The target is a transcriptional regulator from Duganella, possibly a single domain of it: MNNLSDGTLKPDVDELQAAWVAFQRIARLRALKTDEDHLHALNLVNVMWDVVGEDVTHPLASLFELLVIMISDYEKKRYPMPQSEPHEMLAFMMEQGERNAADLAEILDSDLLAEILAGQKKIDVTLANKLAEYFHVTPQLFLVTEILGSKSVYK

The starting design is a minibinder of 90 residues: MEEERREFRRRLEELAEEFEEKVEERIRRRGKGKKGDRLIELVGKIIGFRAMIFYYEFLKSEDPDPDAVIDEFFEVLVSISYSLIELAVR

The site is mostly helical. The binder's second helix lies along a face bearing target Leu42, Trp49, Phe64 and Val68, with acidic groups at Glu65 and Glu75. Its third helix meets target Tyr79, Pro82, Phe92 and Val137, while its first reaches target Glu95 and Gln96.

Nothing here is measured experimentally; structures and binding effects alike are computational predictions. Each round makes one or more swaps in the template, the best binder so far, and they carry forward only if the variant comes out ahead.

Q: What happens when the starting design takes Lys22 to Arg and Tyr82 to Phe?

A: Predicted affinity stays about level. On the first helix, Arg22 loses the lysine's hydrogen bond to the backbone of target Gln96. On the third, Phe82 keeps target Phe92 but leaves Pro82 and Ser84. Neither loss shows in the overall result.

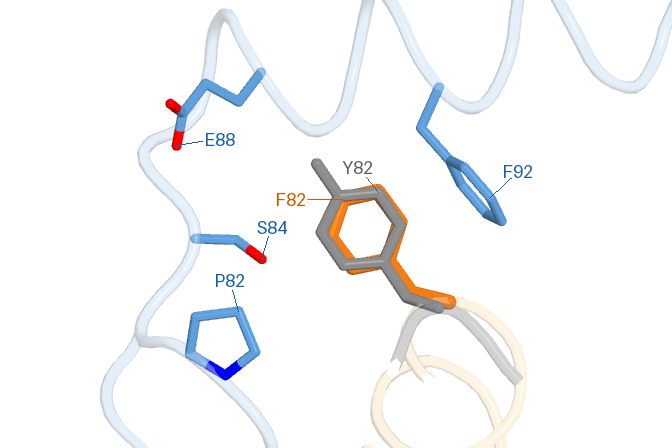
Tyr82 to Phe, with the old side chain gray, the new one orange, and target Pro82, Ser84, Glu88 and Phe92 blue. Dashes in these pictures mark polar contacts in a single prediction; only those that persist from model to model count as bonds in the text.

Q: How do Asp71 to Pro and Glu75 to Lys fare in the binder's third helix?

A: The calculation has no real preference. Asp71 only grazes target His136, whereas Pro71 rests on Thr138. Lys75 trades the glutamate's backbone hydrogen bond at target Thr138 for bonds to the Gln140 backbone and Thr145, and touches Leu141. The exchange may simply balance out.

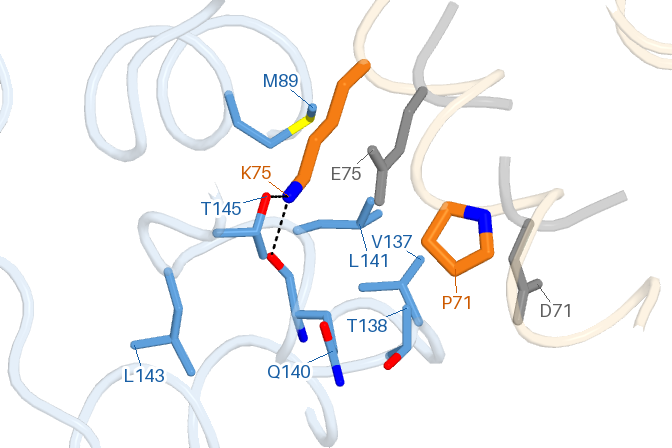
Glu75 to Lys and Asp71 to Pro, near target Thr138, Gln140, Leu141 and Thr145.

Q: What about Arg26 to Glu, Glu75 to Lys, Val78 to Gln and Glu86 to Arg?

A: Computed binding hardly moves. Position 26 gives up its salt bridge to target Glu95, and position 78 shifts from target Met93 to Thr138 and Leu141. Lys75 and Arg86 make only glancing contact. The contacts leave the lack of a penalty unexplained.

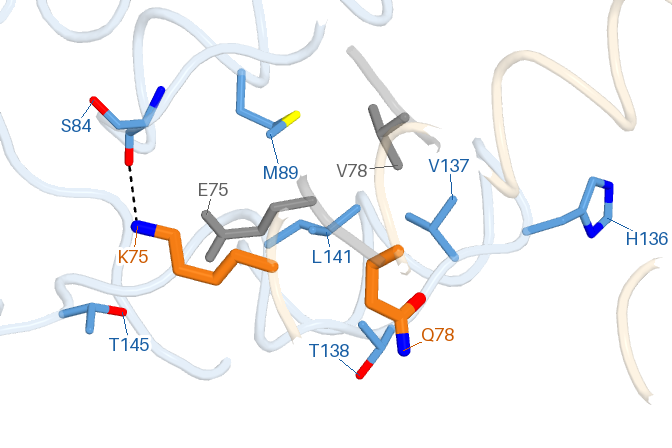
Glu75 to Lys and Val78 to Gln, beside target Val137, Thr138 and Leu141.

Q: What does Glu75 to Val do alone?

A: It roughly ties with the template in the prediction. Valine cannot keep the salt bridge to target Lys151 or the hydrogen bond to Thr138, and settles against Leu141 and Leu148. This position seems to accept either polar or hydrophobic contact.

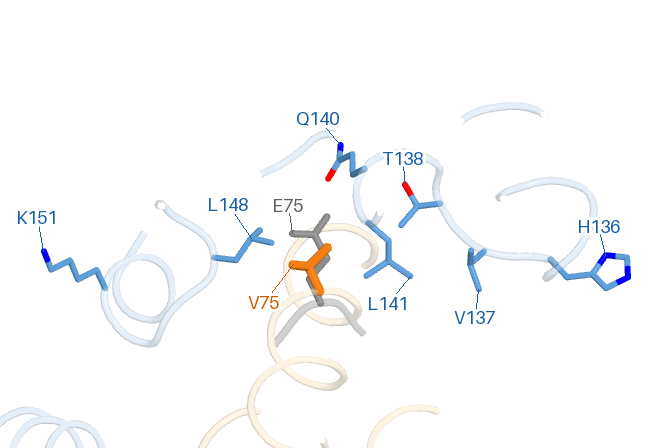
Glu75 to Val, with target Thr138, Leu141, Leu148 and Lys151.

Q: What follows from Lys45 to Asn, Met52 to Lys, Tyr56 to Val and Tyr82 to Phe?

A: Predicted affinity is essentially unchanged. On the second helix, Asn45 and Lys52 both hydrogen-bond to target Asn46, while the small Val56 retains only Trp49 and Phe64 from the tyrosine's broad patch. Phe82 spreads farther, adding target Met81, Glu88 and Met89, so gains may offset losses.

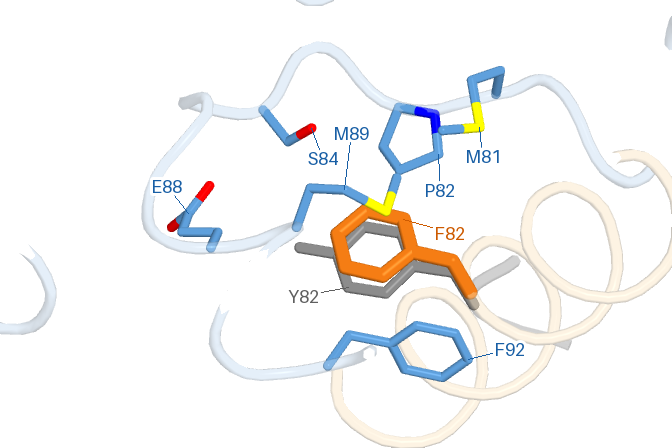
Tyr82 to Phe, among target Met81, Pro82, Met89 and Phe92.

Q: How does the binder respond to Leu42 to His, Arg50 to Trp, Leu59 to Phe and Phe74 to Tyr?

A: It comes out behind in the prediction. Trp50 replaces a salt bridge to target Glu75 with a hydrogen bond, and position 59 moves from target Val56 to Glu54. His42 sets a more polar group against target Leu39, while Tyr74 adds Met93. Poorer chemical matches could be responsible, but no swap is isolated.

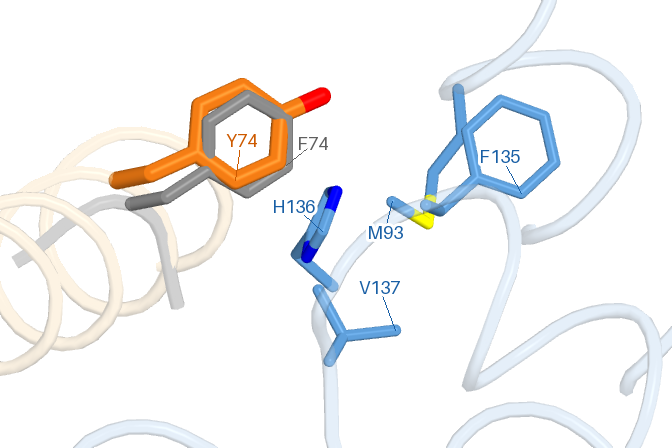
Phe74 to Tyr, near target Met93, Phe135 and Val137.

Q: What comes of Lys22 to Arg, Leu42 to Phe, Arg50 to Phe and Phe74 to Gln?

A: The calculation rates this about even. The larger Phe42 reaches target Asp35 and His38 as well as Leu39, and Gln74 bonds to the backbone of target Thr138. Against that, Phe50 exchanges the bridge to target Glu75 for contact with Tyr154, and Arg22 scarcely reaches target Gln96.

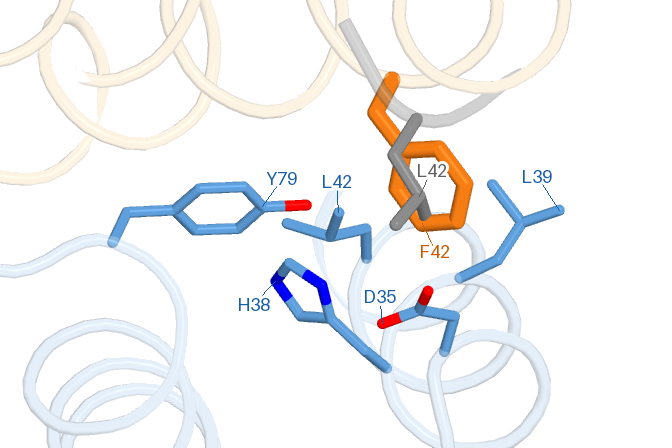
Binder Leu42 to Phe, with target Asp35, His38 and Leu39.

Q: What is the effect of Ser79 to Met with Tyr82 to Phe?

A: Predicted affinity rises, and both swaps enter the template. Ser79 merely brushes target Met81, whereas the longer Met79 reaches Leu141. Phe82 keeps the tyrosine's partners and adds target Met89. Fuller hydrophobic packing along the third helix is a plausible reason. Phe82 brings no gain in its earlier combinations, which hints at Met79 or the pairing, though neither swap is tested alone.

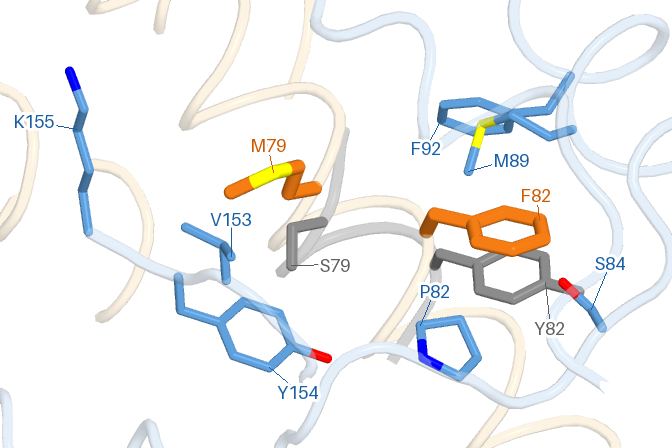
Tyr82 to Phe and Ser79 to Met, with target Pro82, Ser84, Met89 and Phe92.

Q: How do Lys22 to Glu, Arg26 to Glu, Phe49 to Lys and Tyr56 to Asp fare?

A: They are strongly disfavored by the calculation, which finds no reliable bound arrangement. In the template, Lys22 and Arg26 pair with target Glu98 and Glu95, Phe49 covers target Leu42, Val68 and Ile71, and Tyr56 fills the patch around target Trp49. The swaps probably set acid against acid and put charges on oily surfaces, but their separate costs are unknown.

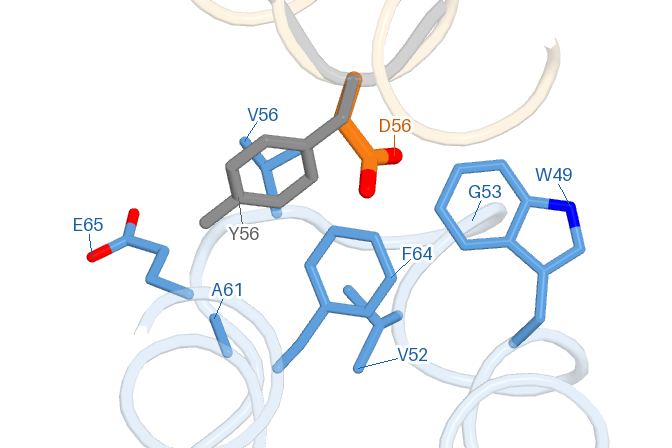
Tyr56 to Asp, overlaid on the template's pose, with target Trp49, Val52, Phe64 and Glu65.

Q: And Tyr56 to Arg by itself?

A: Computed binding holds roughly steady. Arginine still lies against target Trp49, Val56 and Phe64, bonds to the Val52 backbone, and turns the hydrogen bond with Glu65 into a salt bridge. Its long stem and charged tip apparently stand in for the ring and hydroxyl.

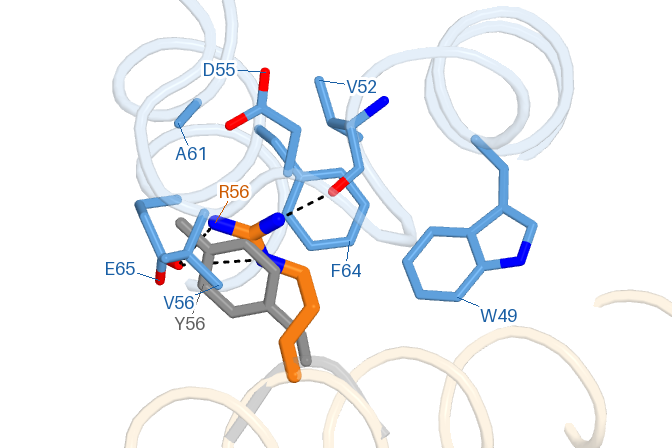
Tyr56 to Arg, among target Trp49, Val52, Val56, Phe64 and Glu65.

Q: What does Phe19 to Trp do on the first helix?

A: The prediction is much the same. The larger ring keeps target Gln96 and adds Phe92, but binder Lys22 loses its salt bridge to target Glu98, perhaps cancelling any benefit.

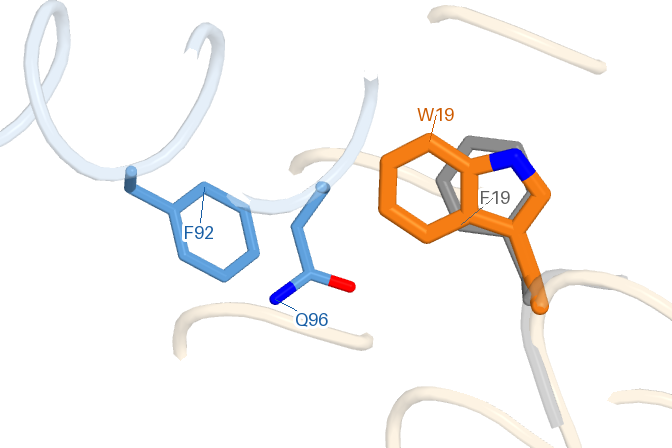
Phe19 to Trp, beside target Phe92 and Gln96.

Q: What happens with Lys22 to Pro, Arg50 to Tyr, Glu72 to Pro and Phe74 to Ala?

A: Predicted affinity falls sharply. The prolines forfeit salt bridges to target Glu98 and Lys155, and Ala74 no longer reaches target Met93 or Val137. Tyr50 offers target Glu75 only a hydrogen bond. Proline also lacks the backbone hydrogen that helices rely on, so strain in the first and third helices may compound these losses.

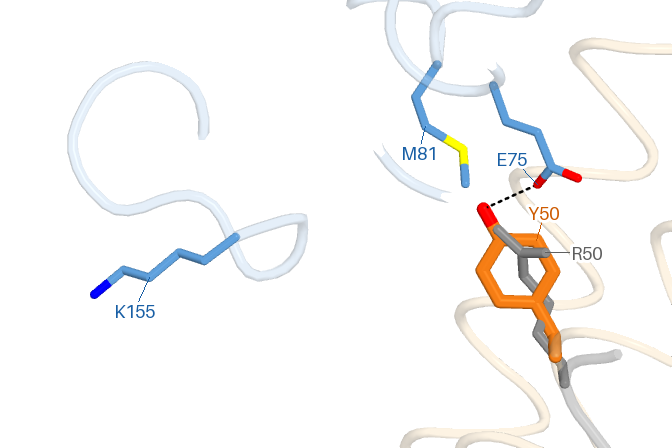
Arg50 to Tyr, near target Glu75, Met81 and Lys155.

Q: How does Ile46 to Asp fare on the second helix?

A: It comes out far behind in the prediction. Isoleucine nestles among target His38, Glu75 and Tyr79. Aspartate gives up that packing and brings a negative charge close to the same glutamate. This lone swap accounts for the drop, probably through repulsion together with lost hydrophobic contact.

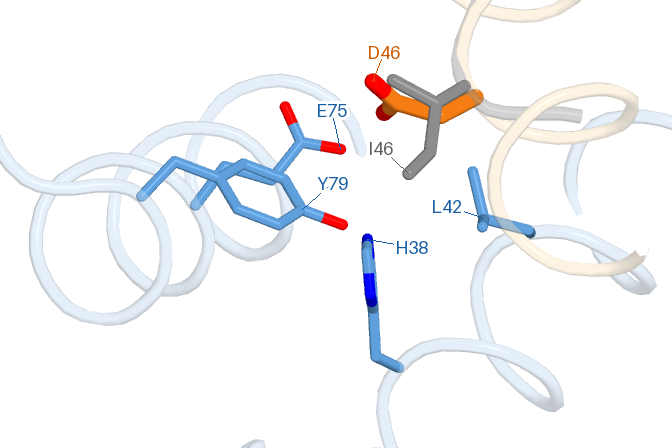
Ile46 to Asp, with target His38, Leu42, Glu75 and Tyr79.

Q: How does Glu86 to Lys fare on the third helix?

A: Computed binding goes up, and Lys86 joins the template. It preserves the contact with target Pro82 and adds a salt bridge to Glu88, the likely source of the gain. Positive charge alone may not suffice, since Arg86, tried earlier alongside other swaps, forms no such bridge.

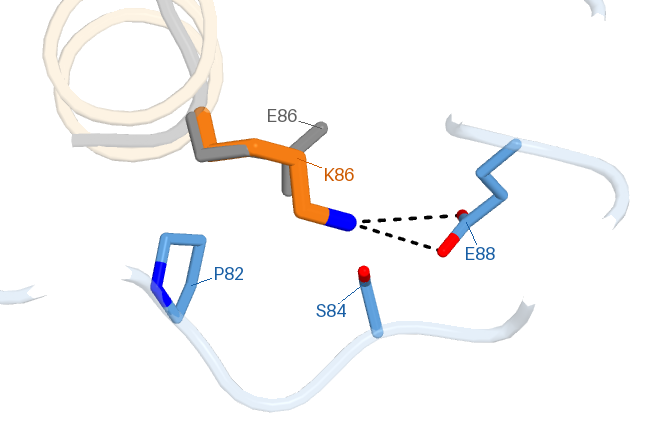
Glu86 to Lys, beside target Pro82, Ser84 and Glu88.

Q: What does Met52 to Lys do on its own?

A: Predicted affinity shows little change. Lysine stays against target Trp49 and hydrogen-bonds to Asn46, but lacks the methionine's contact with Phe64. A polar bond seems to make up for some lost packing.

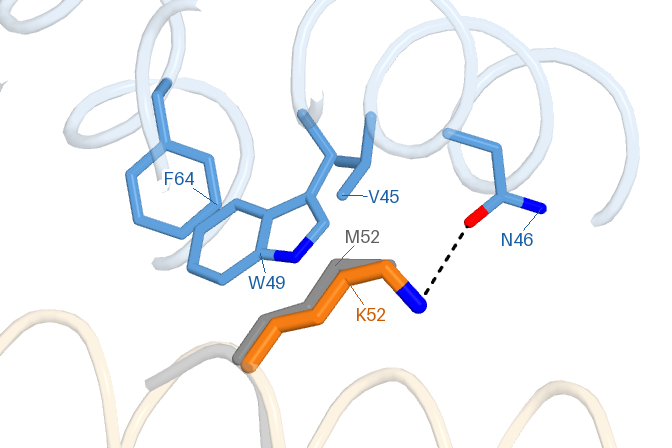
Met52 to Lys, among target Val45, Asn46, Trp49 and Phe64.

Q: What results from Arg50 to Trp, Ile53 to Val, Ser83 to Ala and Leu87 to Glu?

A: The set is favored by the calculation, and all four swaps carry forward. Glu87 keeps the leucine's contact with target Tyr79 and adds a salt bridge to Arg78. Ala83 leans on target Tyr79 in place of the serine's hydrogen bonds to the target backbone. Trp50 rests on target Ser72 and hydrogen-bonds to Glu75, replacing a salt bridge, while Val53 retains target Val68. The new charge pair may help, but credit belongs to the group, and Trp50 also appears in an earlier disfavored round.

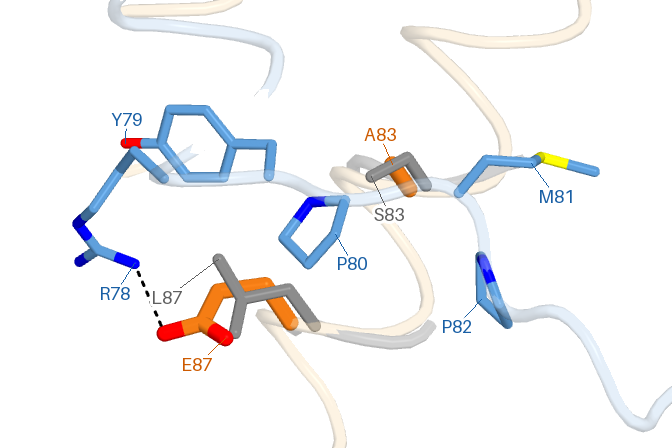
Ser83 to Ala and Leu87 to Glu, along target Arg78, Tyr79 and Pro80.

Q: What about Lys45 to Arg?

A: Neither version leads clearly in the prediction. Arginine loses the lysine's hydrogen bond to target Asn43 and only skims Leu39 and Leu42. Meanwhile the binder's own Leu42 picks up target Leu39 and Tyr79, which may compensate.

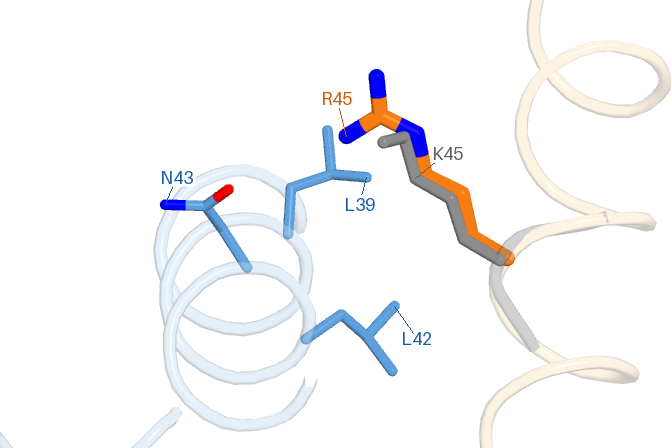
Lys45 to Arg, near target Leu39, Leu42 and Asn43.

Q: What is the effect of Ile46 to Arg, Tyr56 to Leu, Asp71 to Ser and Glu87 to Gln?

A: Computed binding goes down steeply. Leu56 keeps only target Trp49 and Phe64, Ser71 draws back from target His136, and Gln87 loses the bridge to target Arg78. Arg46 gains contacts, including a salt bridge to target Glu75, without rescuing the set. Valine at position 56 has a similarly small footprint in an earlier tied round, so the leucine cannot simply be blamed.

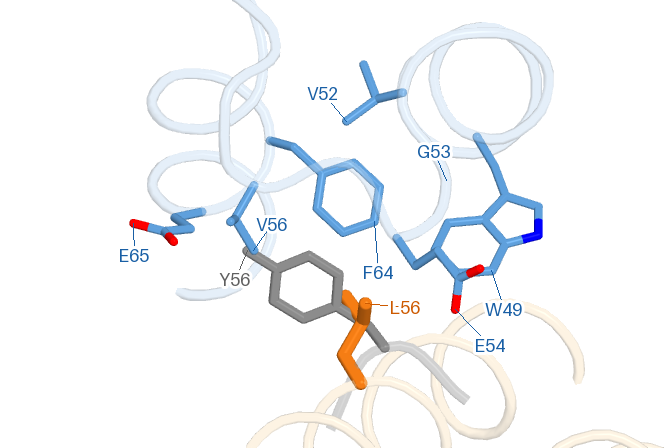
Tyr56 to Leu, with target Trp49, Val52, Val56, Phe64 and Glu65.

The best design overall carries Arg50 to Trp, Ile53 to Val, Ser79 to Met, Tyr82 to Phe, Ser83 to Ala, Glu86 to Lys and Leu87 to Glu. It comes out far ahead of the start in the prediction, with a confidently modelled interface: MEEERREFRRRLEELAEEFEEKVEERIRRRGKGKKGDRLIELVGKIIGFWAMVFYYEFLKSEDPDPDAVIDEFFEVLVMISFALIKEAVR

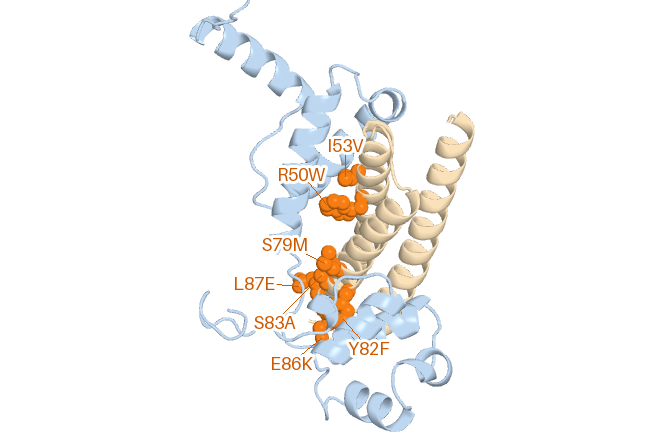
The final complex, with the target pale blue, the binder pale orange, and side chains that differ from the start as orange spheres.

For this target, the predictions favor a largely hydrophobic second helix on the binder: Ile46 by target His38, Phe49 over target Leu42, Val68 and Ile71, and a large residue at 56 that packs around target Trp49 while reaching Glu65, as tyrosine and arginine do. On the third helix they favor nonpolar Met79 and Phe82 together, against target Leu141, Met89 and Phe92. Around this packing, the preferred design matches charges, with Lys86 facing target Glu88, Glu87 facing target Arg78, and Lys22 and Arg26 facing target Glu98 and Glu95.

Binder positions 19, 45, 52 and 75 tolerate the single swaps tried. The clearest thing to avoid, by the calculation, is an acid at position 46 beside target Glu75. Combined swaps also argue, less directly, against prolines within the helices and against making the first helix more acidic while replacing the second helix's aromatic anchors with charged residues.